Scientist: A single histidine sits among the charged and oily side chains of this mostly helical site on DNA gyrase subunit A from Nocardioides sp. 616. The binder is a nanobody.

Target: MRDRDSEISASAQLQLARDELLVVEAVEAAASNAHGVLDVLLTSSDAESAVEALQEQFGLTQIQAHVVMDMQFRRVTQIERRKFRERCEALIERIRDIEAQTHRS

Starting nanobody: EVQLVESGGGLVQTGGSLRLSCTASGSISQFYVLGWYRQVPGTQYELVAGILSYRFTRYEDSVKGRFTISRDNAKNTLYLQMNSLKPEDTGMYYCAGREFDETRLSWGQGTQVTVSS

Predicted starting complex, target first:
């Protein structure tokens, strides 16, 4: 399999990495505070109210609150939480690298 | 590894429409980021349209208002509706996505779109 990912334009790579980070960061944050997230959901009257409360109480964007509402419970296991933390770190560095390449020229 | 297969490309006149489909061999719900990319041979891949977390769409500026990305989980398929096509839209279109457990994008083999003047 060829590494087609490296043949994507820098602007597309940057947008992809930012979109991935938006999702992965929300999952990692929610999984790291799963009891808090569940408490919000259990005390909310409906999904719409839960989305609003997640934004307010966890500082999530509307997109991220929906990510959390739709995330799989398996993501809260110890191995999964570590994977998402590591992926967040990798995505942050990738964005910095792409931005450095773009700004340097 | 989940396989992605595109279809729906072809030759169309300026102003025409095409609908691309991308079907997954496994569950398309395994992808948290999905998108359509296009390439003219010898150039880099550009992101045309993306959908993240099953719900949120993004579009390249040149296709906004003309293209619509959507997904149908029951049919295990991602779509790209392309309207008001221009010769500049000519290229090989690829479906690609990232699964939660993978570090690289999964890519389809592509479908050719050719827009004649």
């Amino acid at each position: 399999m060829r590494d087609r990912d490296s043949e994507i334009s820098a602007s597309a790579q940057l947008q992809l990495a930012r979109d991935e980070l938006l999702v992965v960061e929300a999952v990692e944050a929610a999984a790291s505070n799963a009891h808090g997230v569940l408490d919000v959901l259990l005390t909310s009257s409906d999904a719409e109210s839960a989305v609003e409360a997640l934004q307010e109480q966890f500082g999530l964007t509307q997109i991220q609150a929906h990510v959390v509402m739709d995330m799989q419970f398996r993501r809260v296991t110890q191995i999964e939480r570590r994977k998402f933390r590591e992926r967040c770190e990798a995505l942050i560095e990738r964005i910095r690298d792409i931005e450095a390449q773009t700004h340097r020229s | 590894e989940v396989q992605l297969v595109e279809s729906g490309g072809g030759l169309v006149q300026t102003g025409g429409s095409l609908r691309l489909s991308c079907t997954a061999s496994g569950s398309i719900s395994q992808f948290y980021v999905l998108g359509w990319y296009r390439q003219v041979p010898g150039t880099q891949y550009e992101l045309v349209a993306g959908i993240l977390s099953y719900r949120f769409t993004r579009y390249e500026d040149s296709v906004k208002g003309r293209f619509t990305i959507s997904r149908d989980n029951a049919k295990n398929t991602l779509y790209l509706q392309m309207n008001s096509l221009k010769p500049e839209d000519t290229g090989m279109y690829y479906c690609a996505g990232r699964e939660f457990d993978e570090t690289r994008l999964s890519w389809g083999q592509g479908t050719q779109v050719t827009v004649s003047s």

How is it positioned?

Colleague: All structures and outcomes here are computed, with no lab measurement behind them. Numbering runs sequentially along each chain, not by an antibody scheme. The binder's framework holds the target's N-terminal stretch, CDR2 reaches that histidine, His66, and CDR1 and CDR3 meet the helix bearing the target's Glu20.

Scientist: The first trial changes the binder's Asp101 to Glu and Leu105 to Asp, both in CDR3. What happens?

Colleague: Computed binding goes down. Glu101 keeps the salt bridge to the target's Arg75 and adds Arg74 and Lys83. But Leu105 lay against the target's Asp5 and Leu16, whereas Asp105 puts negative charge near Asp5 and Glu20. Repulsion is a plausible cost.

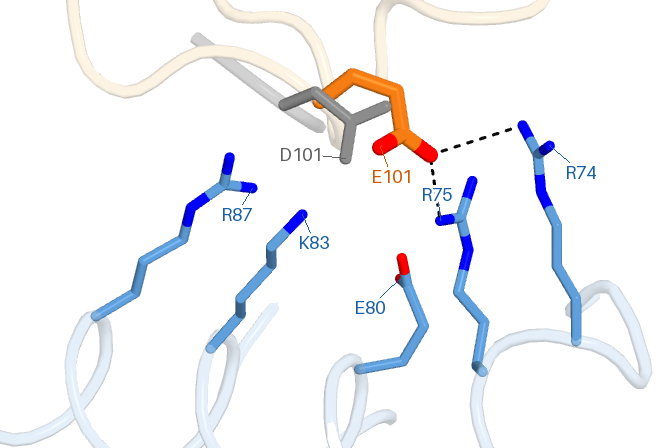
Asp101 to Glu near the target's Arg74, Arg75 and Lys83, with the old side chain gray, the new orange and target residues blue. Here and below, any dashes link polar atoms that lie close in one sampled model; the text goes by what most predictions agree on, which may be fewer bonds.

Scientist: What about Val33 to Gly in CDR1, with Arg98 to Asp in CDR3?

Colleague: Predicted affinity holds about level, so the start remains the incumbent. Gly33 gives up the target's Leu16 and Glu20, and Asp98 replaces a salt bridge to Glu20 with like charges. The binder's Glu102 gains a backbone hydrogen bond to Arg87, but the contacts don't really explain this tolerance.

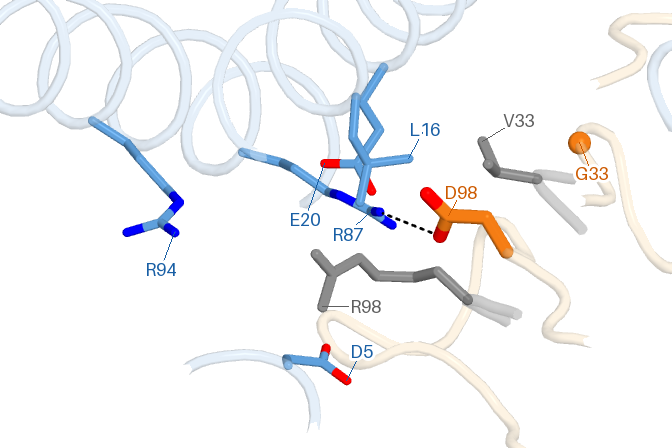
Arg98 to Asp and Val33 to Gly, with the target's Leu16 and Glu20.

Scientist: And Phe56 to Trp in CDR2, with Leu105 to Arg?

Colleague: The prediction hardly moves, and neither is kept. Trp56 covers the target's Ile63 and His66 as Phe did. Arg105 forms salt bridges to Asp5 and Glu20, perhaps offset by hydrogen bonds lost from the binder's Tyr32 and Glu46.

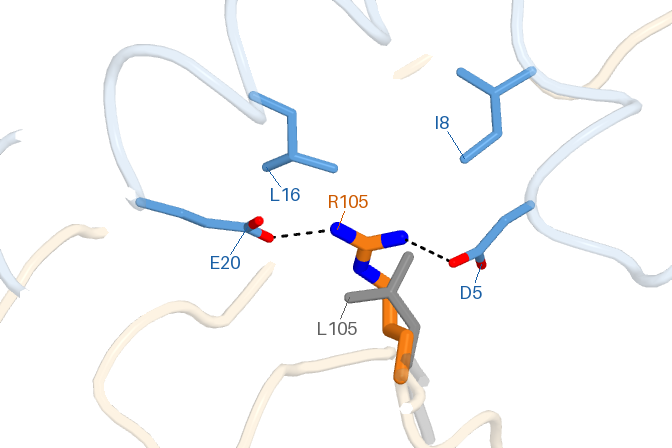
Leu105 to Arg among the target's Asp5, Leu16 and Glu20.

Scientist: Next is Arg58 to Tyr in CDR2, with Phe100 to Leu in CDR3.

Colleague: That pair comes out ahead in the prediction and becomes the incumbent. Tyr58 stays against the target's Gln15 but loses the Asp19 salt bridge. Leu100 keeps Phe84 and a backbone hydrogen bond to Arg87, releasing Val23 and Arg75. The binder's Asp101 now also pairs with Arg74, so a smaller neighbor may help it settle, though neither change is isolated.

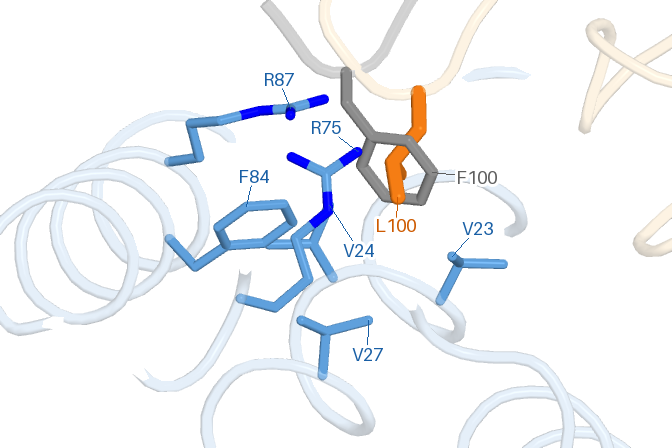
Phe100 to Leu near the target's Val23, Arg75, Phe84 and Arg87.

Scientist: From there, how does Leu52 to Met in CDR2 fare with Asp101 to Ser?

Colleague: It is a poorer predicted binder. Met52 adds the target's Leu22 to the Asp19 and Val23 that Leu touched. Neutral Ser101, however, forfeits salt bridges to Arg74, Arg75 and Lys83, which seems the likelier cause.

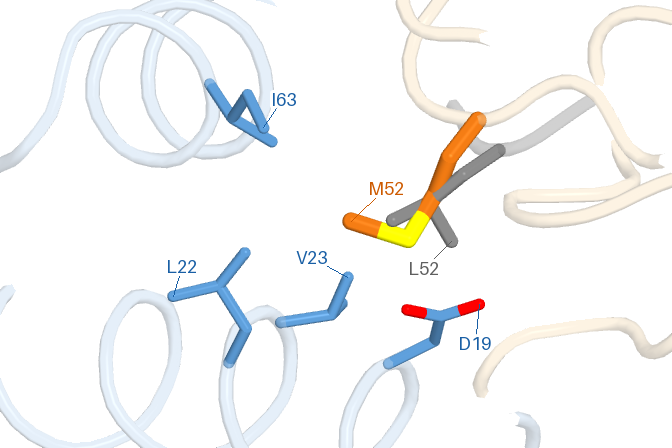
Leu52 to Met beside the target's Asp19, Leu22 and Val23.

Scientist: Suppose Tyr32 goes to Trp in CDR1, and Arg104 to Gln in CDR3.

Colleague: Predicted affinity falls. The larger ring spreads from the target's Val23 to Glu20, Val24, Arg75 and Phe84, while position 104 trades its salt bridge to Asp3 for a hydrogen bond. The binder shifts, and its Arg55 and Phe56 no longer rest against His66. Local gains may have cost fit elsewhere.

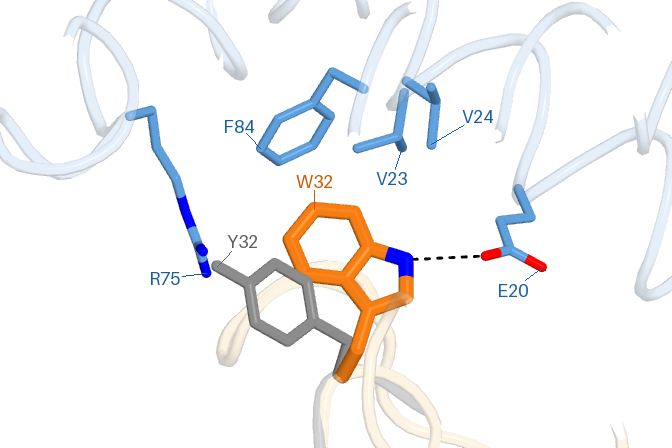
Tyr32 to Trp near the target's Glu20, Val23 and Phe84, with the old binder laid onto the new pose.

Scientist: What if Asp101 to Ser comes with Leu52 to Val?

Colleague: This is computed to be unfavorable. The shorter Val52 keeps the target's Asp19 but misses Val23, and Ser101 only grazes Lys83. Both Ser101 variants lose ground, which suggests the missing charge matters.

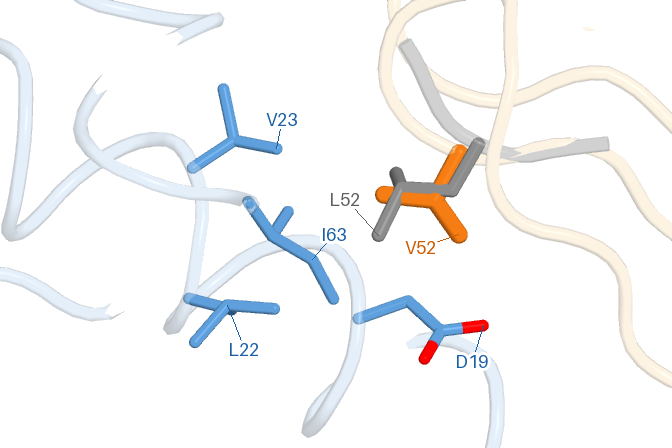
Leu52 to Val, with the target's Asp19 and Val23.

Scientist: How about Leu100 to Met and Asp101 to Asn?

Colleague: Computed binding goes down sharply. Met100 loses the target's Phe84 and the backbone bond to Arg87. Asn101 resembles Asp in shape but cannot form its salt bridges. Adjacent CDR3 anchors go together, which may explain the size of the drop.

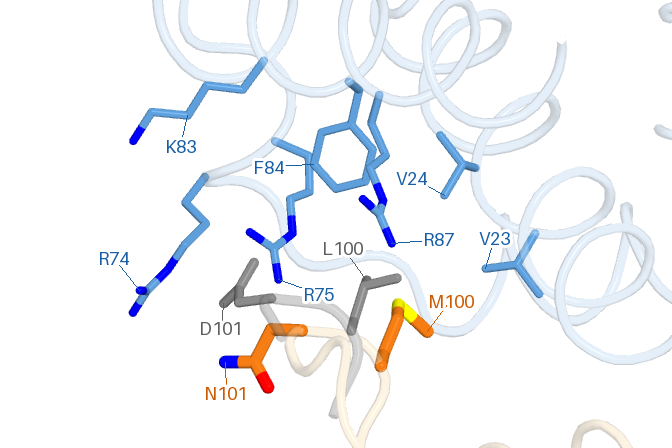
Leu100 to Met and Asp101 to Asn near the target's Arg74, Arg75, Phe84 and Arg87.

Scientist: Take Arg98 to Lys with Leu105 to Ile.

Colleague: The variant comes out behind in the prediction. Lys98 preserves the salt bridge to the target's Glu20 and lies closely against it. Ile105 touches Asp5 and Leu16 but lacks the backbone hydrogen bond to Asp5. Its branching near the backbone could be responsible.

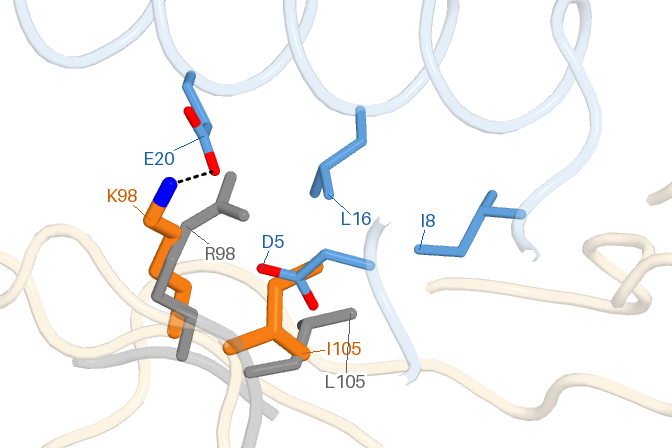
Leu105 to Ile and Arg98 to Lys, with the target's Asp5, Leu16 and Glu20.

Scientist: And Asp101 to Asn with Leu105 to Tyr?

Colleague: Predicted affinity falls steeply. The binder cannot be placed reliably, so the new contacts are unknown. The changes remove the charge facing the target's basic cluster and put a bulky ring where Leu met Asp5; either could contribute.

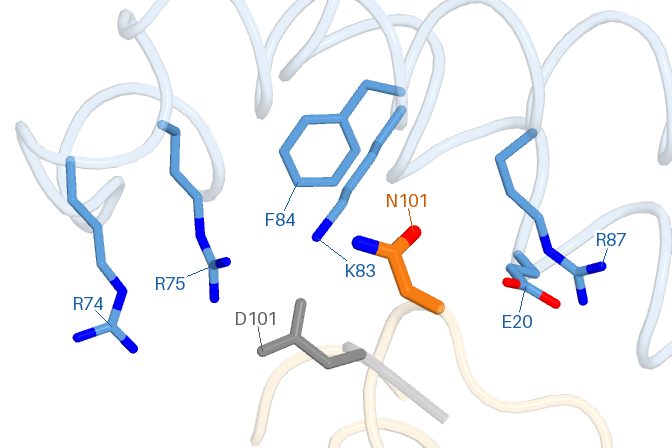
Asp101 to Asn, with the target's Arg74, Arg75 and Lys83.

Scientist: What of Arg55 to Tyr in CDR2, with Arg98 to Tyr?

Colleague: That is a much poorer predicted binder, and its position is too uncertain to read contacts from. Arg55 lay against the target's His66, and Arg98 paired with Glu20. Since Asp was tolerated at 98 earlier, losing that charge alone seems an insufficient explanation.

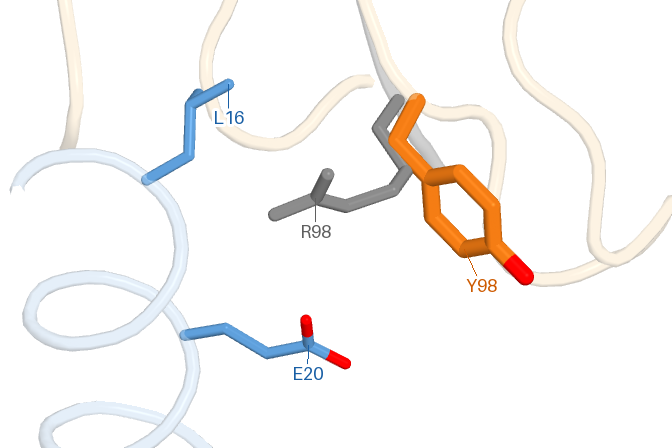
Arg98 to Tyr near the target's Leu16 and Glu20, with the variant laid onto the earlier design's pose.

Scientist: Then Phe56 to Ile and Tyr58 to Ala?

Colleague: They are computed to be strongly unfavorable. Phe56 spanned the target's Gln62, Ile63 and His66, while Ile reaches only Ile63. Ala58 scarcely meets Gln15, and the binder's Leu100 loses its bond to Arg87. CDR2 probably needs larger side chains to cover these helices.

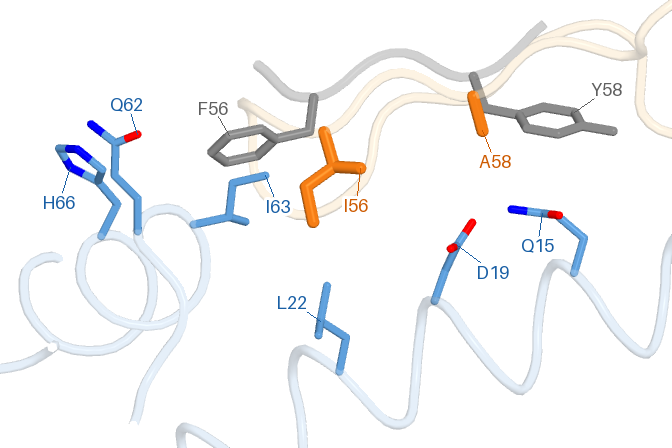
Phe56 to Ile and Tyr58 to Ala, with the target's Gln15, Gln62, Ile63 and His66.

Scientist: How does Tyr54 to Gln in CDR2 do with Asp101 to Trp?

Colleague: Computed binding goes down. Tyr54 only brushed the target's Asp70, and Gln finds no lasting partner. Trp101 gives up the salt bridges for a faint touch on Arg75, and Leu100's bond to Arg87 disappears. Bulk apparently cannot replace charge here.

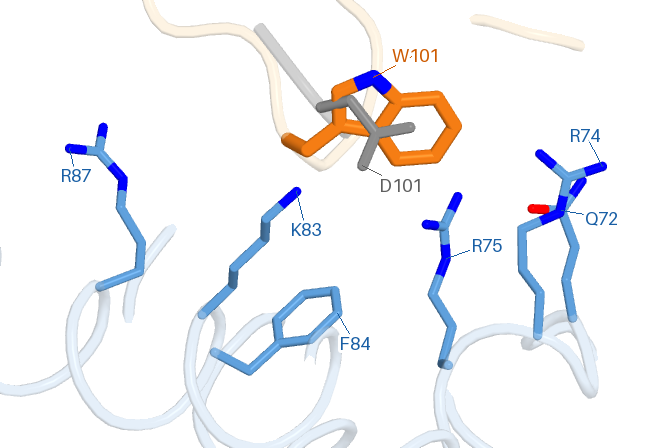
Asp101 to Trp near the target's Arg74, Arg75 and Lys83.

Scientist: What about Ser53 to Val in CDR2, with Arg98 to Lys?

Colleague: Predicted affinity rises, making this the incumbent. Ser53 hardly reached the target's Val67, whereas Val makes a hydrophobic contact with it. Lys98 again hugs Glu20 and keeps the salt bridge. Lys98 also appeared in a losing pair, which hints at a role for Val53 without isolating it.

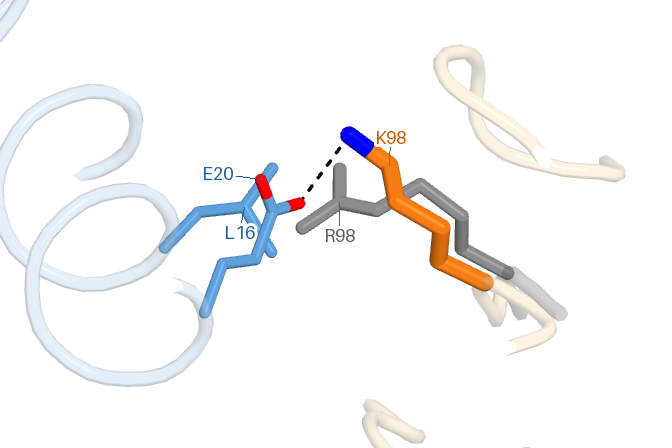
Arg98 to Lys beside the target's Leu16 and Glu20.

Scientist: On that design, Lys98 to Asn and Leu100 to Ile?

Colleague: The pair comes out behind in the prediction. Asn98 loses the salt bridge to the target's Glu20. Ile100 retains Phe84 and Arg87 but swaps Arg75 for Val23. The lost bridge may matter in this design, although the earlier Asp98 result leaves that uncertain.

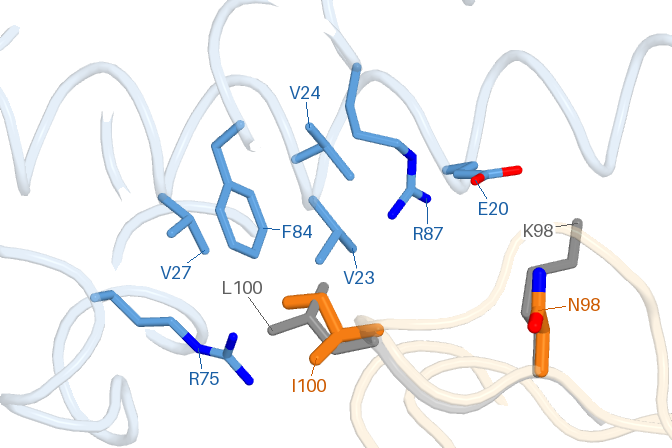
Leu100 to Ile and Lys98 to Asn, with the target's Glu20, Val23, Phe84 and Arg87.

Scientist: And Tyr32 to Phe with Leu52 to Pro?

Colleague: It is a poorer predicted binder. Phe32 meets the target's Val23 just as Tyr did. Pro52 keeps Asp19 but loses Val23, and proline's rigid backbone may also strain CDR2.

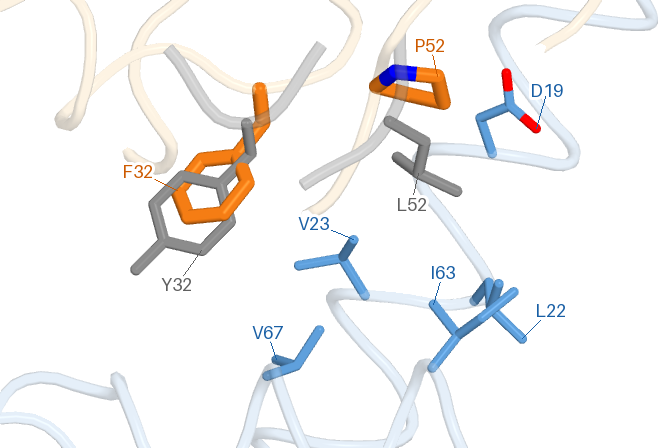
Tyr32 to Phe and Leu52 to Pro near the target's Asp19 and Val23.

Scientist: What follows from Val33 to Ser and Phe56 to Tyr?

Colleague: Computed binding goes up, and both pass into the incumbent. Ser33 largely lets go of the target's Leu16. Tyr56 stays on Ile63 and gains a hydrogen bond to His66, as its hydroxyl allows. The binder's Val53 also reaches Ile63, and Tyr58 bonds to Asp19. A better seated CDR2 is a reasonable inference, though credit belongs to the pair.

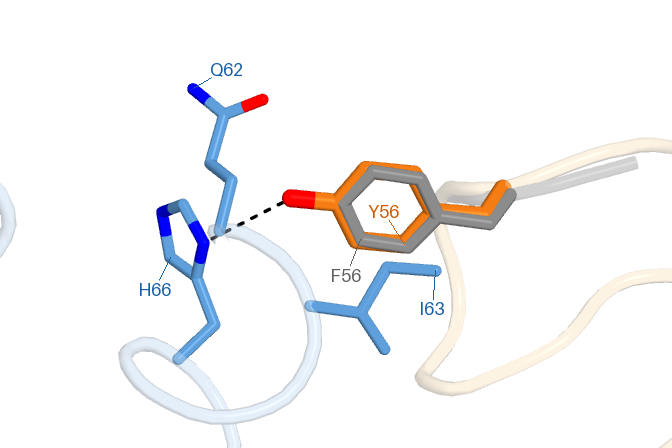
Phe56 to Tyr beside the target's Gln62, Ile63 and His66.

Scientist: How about Gln30 to Glu in CDR1 and Glu102 to Arg in CDR3?

Colleague: Predicted affinity is essentially unchanged, so the incumbent stays. Neither position holds a stable target contact before or after, which fits, although the binder's Leu100 loses its bond to Arg87.

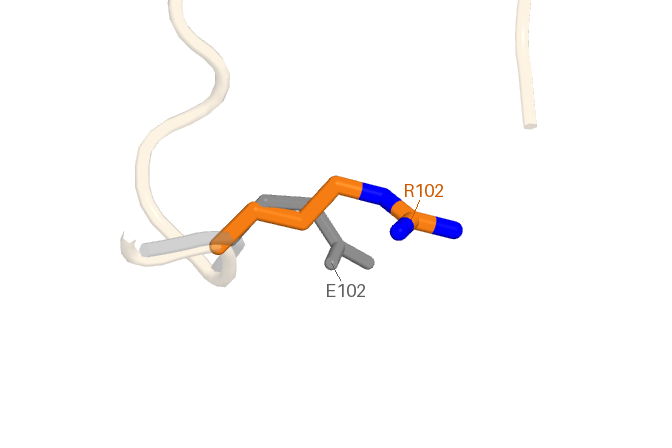
Glu102 to Arg, with no target residue close enough to be drawn.

Scientist: Which design is best overall?

Colleague: The one carrying Val33 to Ser, Ser53 to Val, Phe56 to Tyr, Arg58 to Tyr, Arg98 to Lys and Phe100 to Leu. It is a far better predicted binder than the start, with a confidently modelled interface.

Final nanobody: EVQLVESGGGLVQTGGSLRLSCTASGSISQFYSLGWYRQVPGTQYELVAGILVYRYTYYEDSVKGRFTISRDNAKNTLYLQMNSLKPEDTGMYYCAGKELDETRLSWGQGTQVTVSS

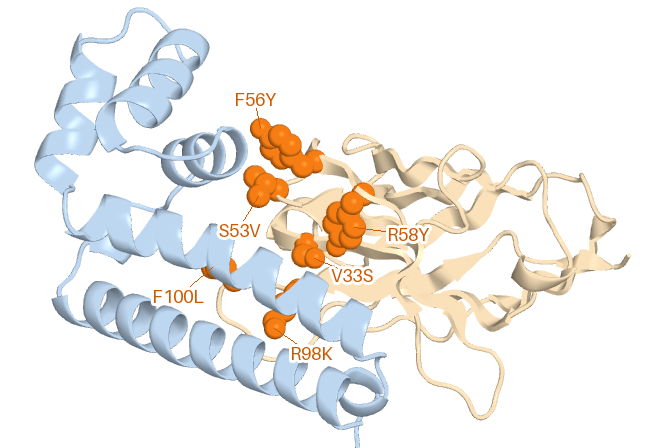
The whole final complex, with the target pale blue, the binder pale orange and side chains that differ from the start as orange spheres.

Scientist: So what does this target want from a binder?

Colleague: The predictions favor Asp101 facing the target's Arg74 and Arg75, with Leu100 against Phe84, Lys98 paired with Glu20 and Leu105 at Asp5. In CDR2 they favor hydrophobic Leu52 and Val53 by the target's Ile63, Arg55 and Tyr56 at His66, and Tyr58 at Gln15 and Asp19. Framework residues Gln44, Tyr45, Glu46 and Trp107 hold the target's N-terminal stretch, though no trial varies them.

Position 33 can be small, and 30 and 102 appear tolerant. Since every change came with a partner, the warnings are inferences: avoid neutralizing 101, placing an acid at 105, shortening 52, enlarging 32 or removing the rings at 56 and 58 together.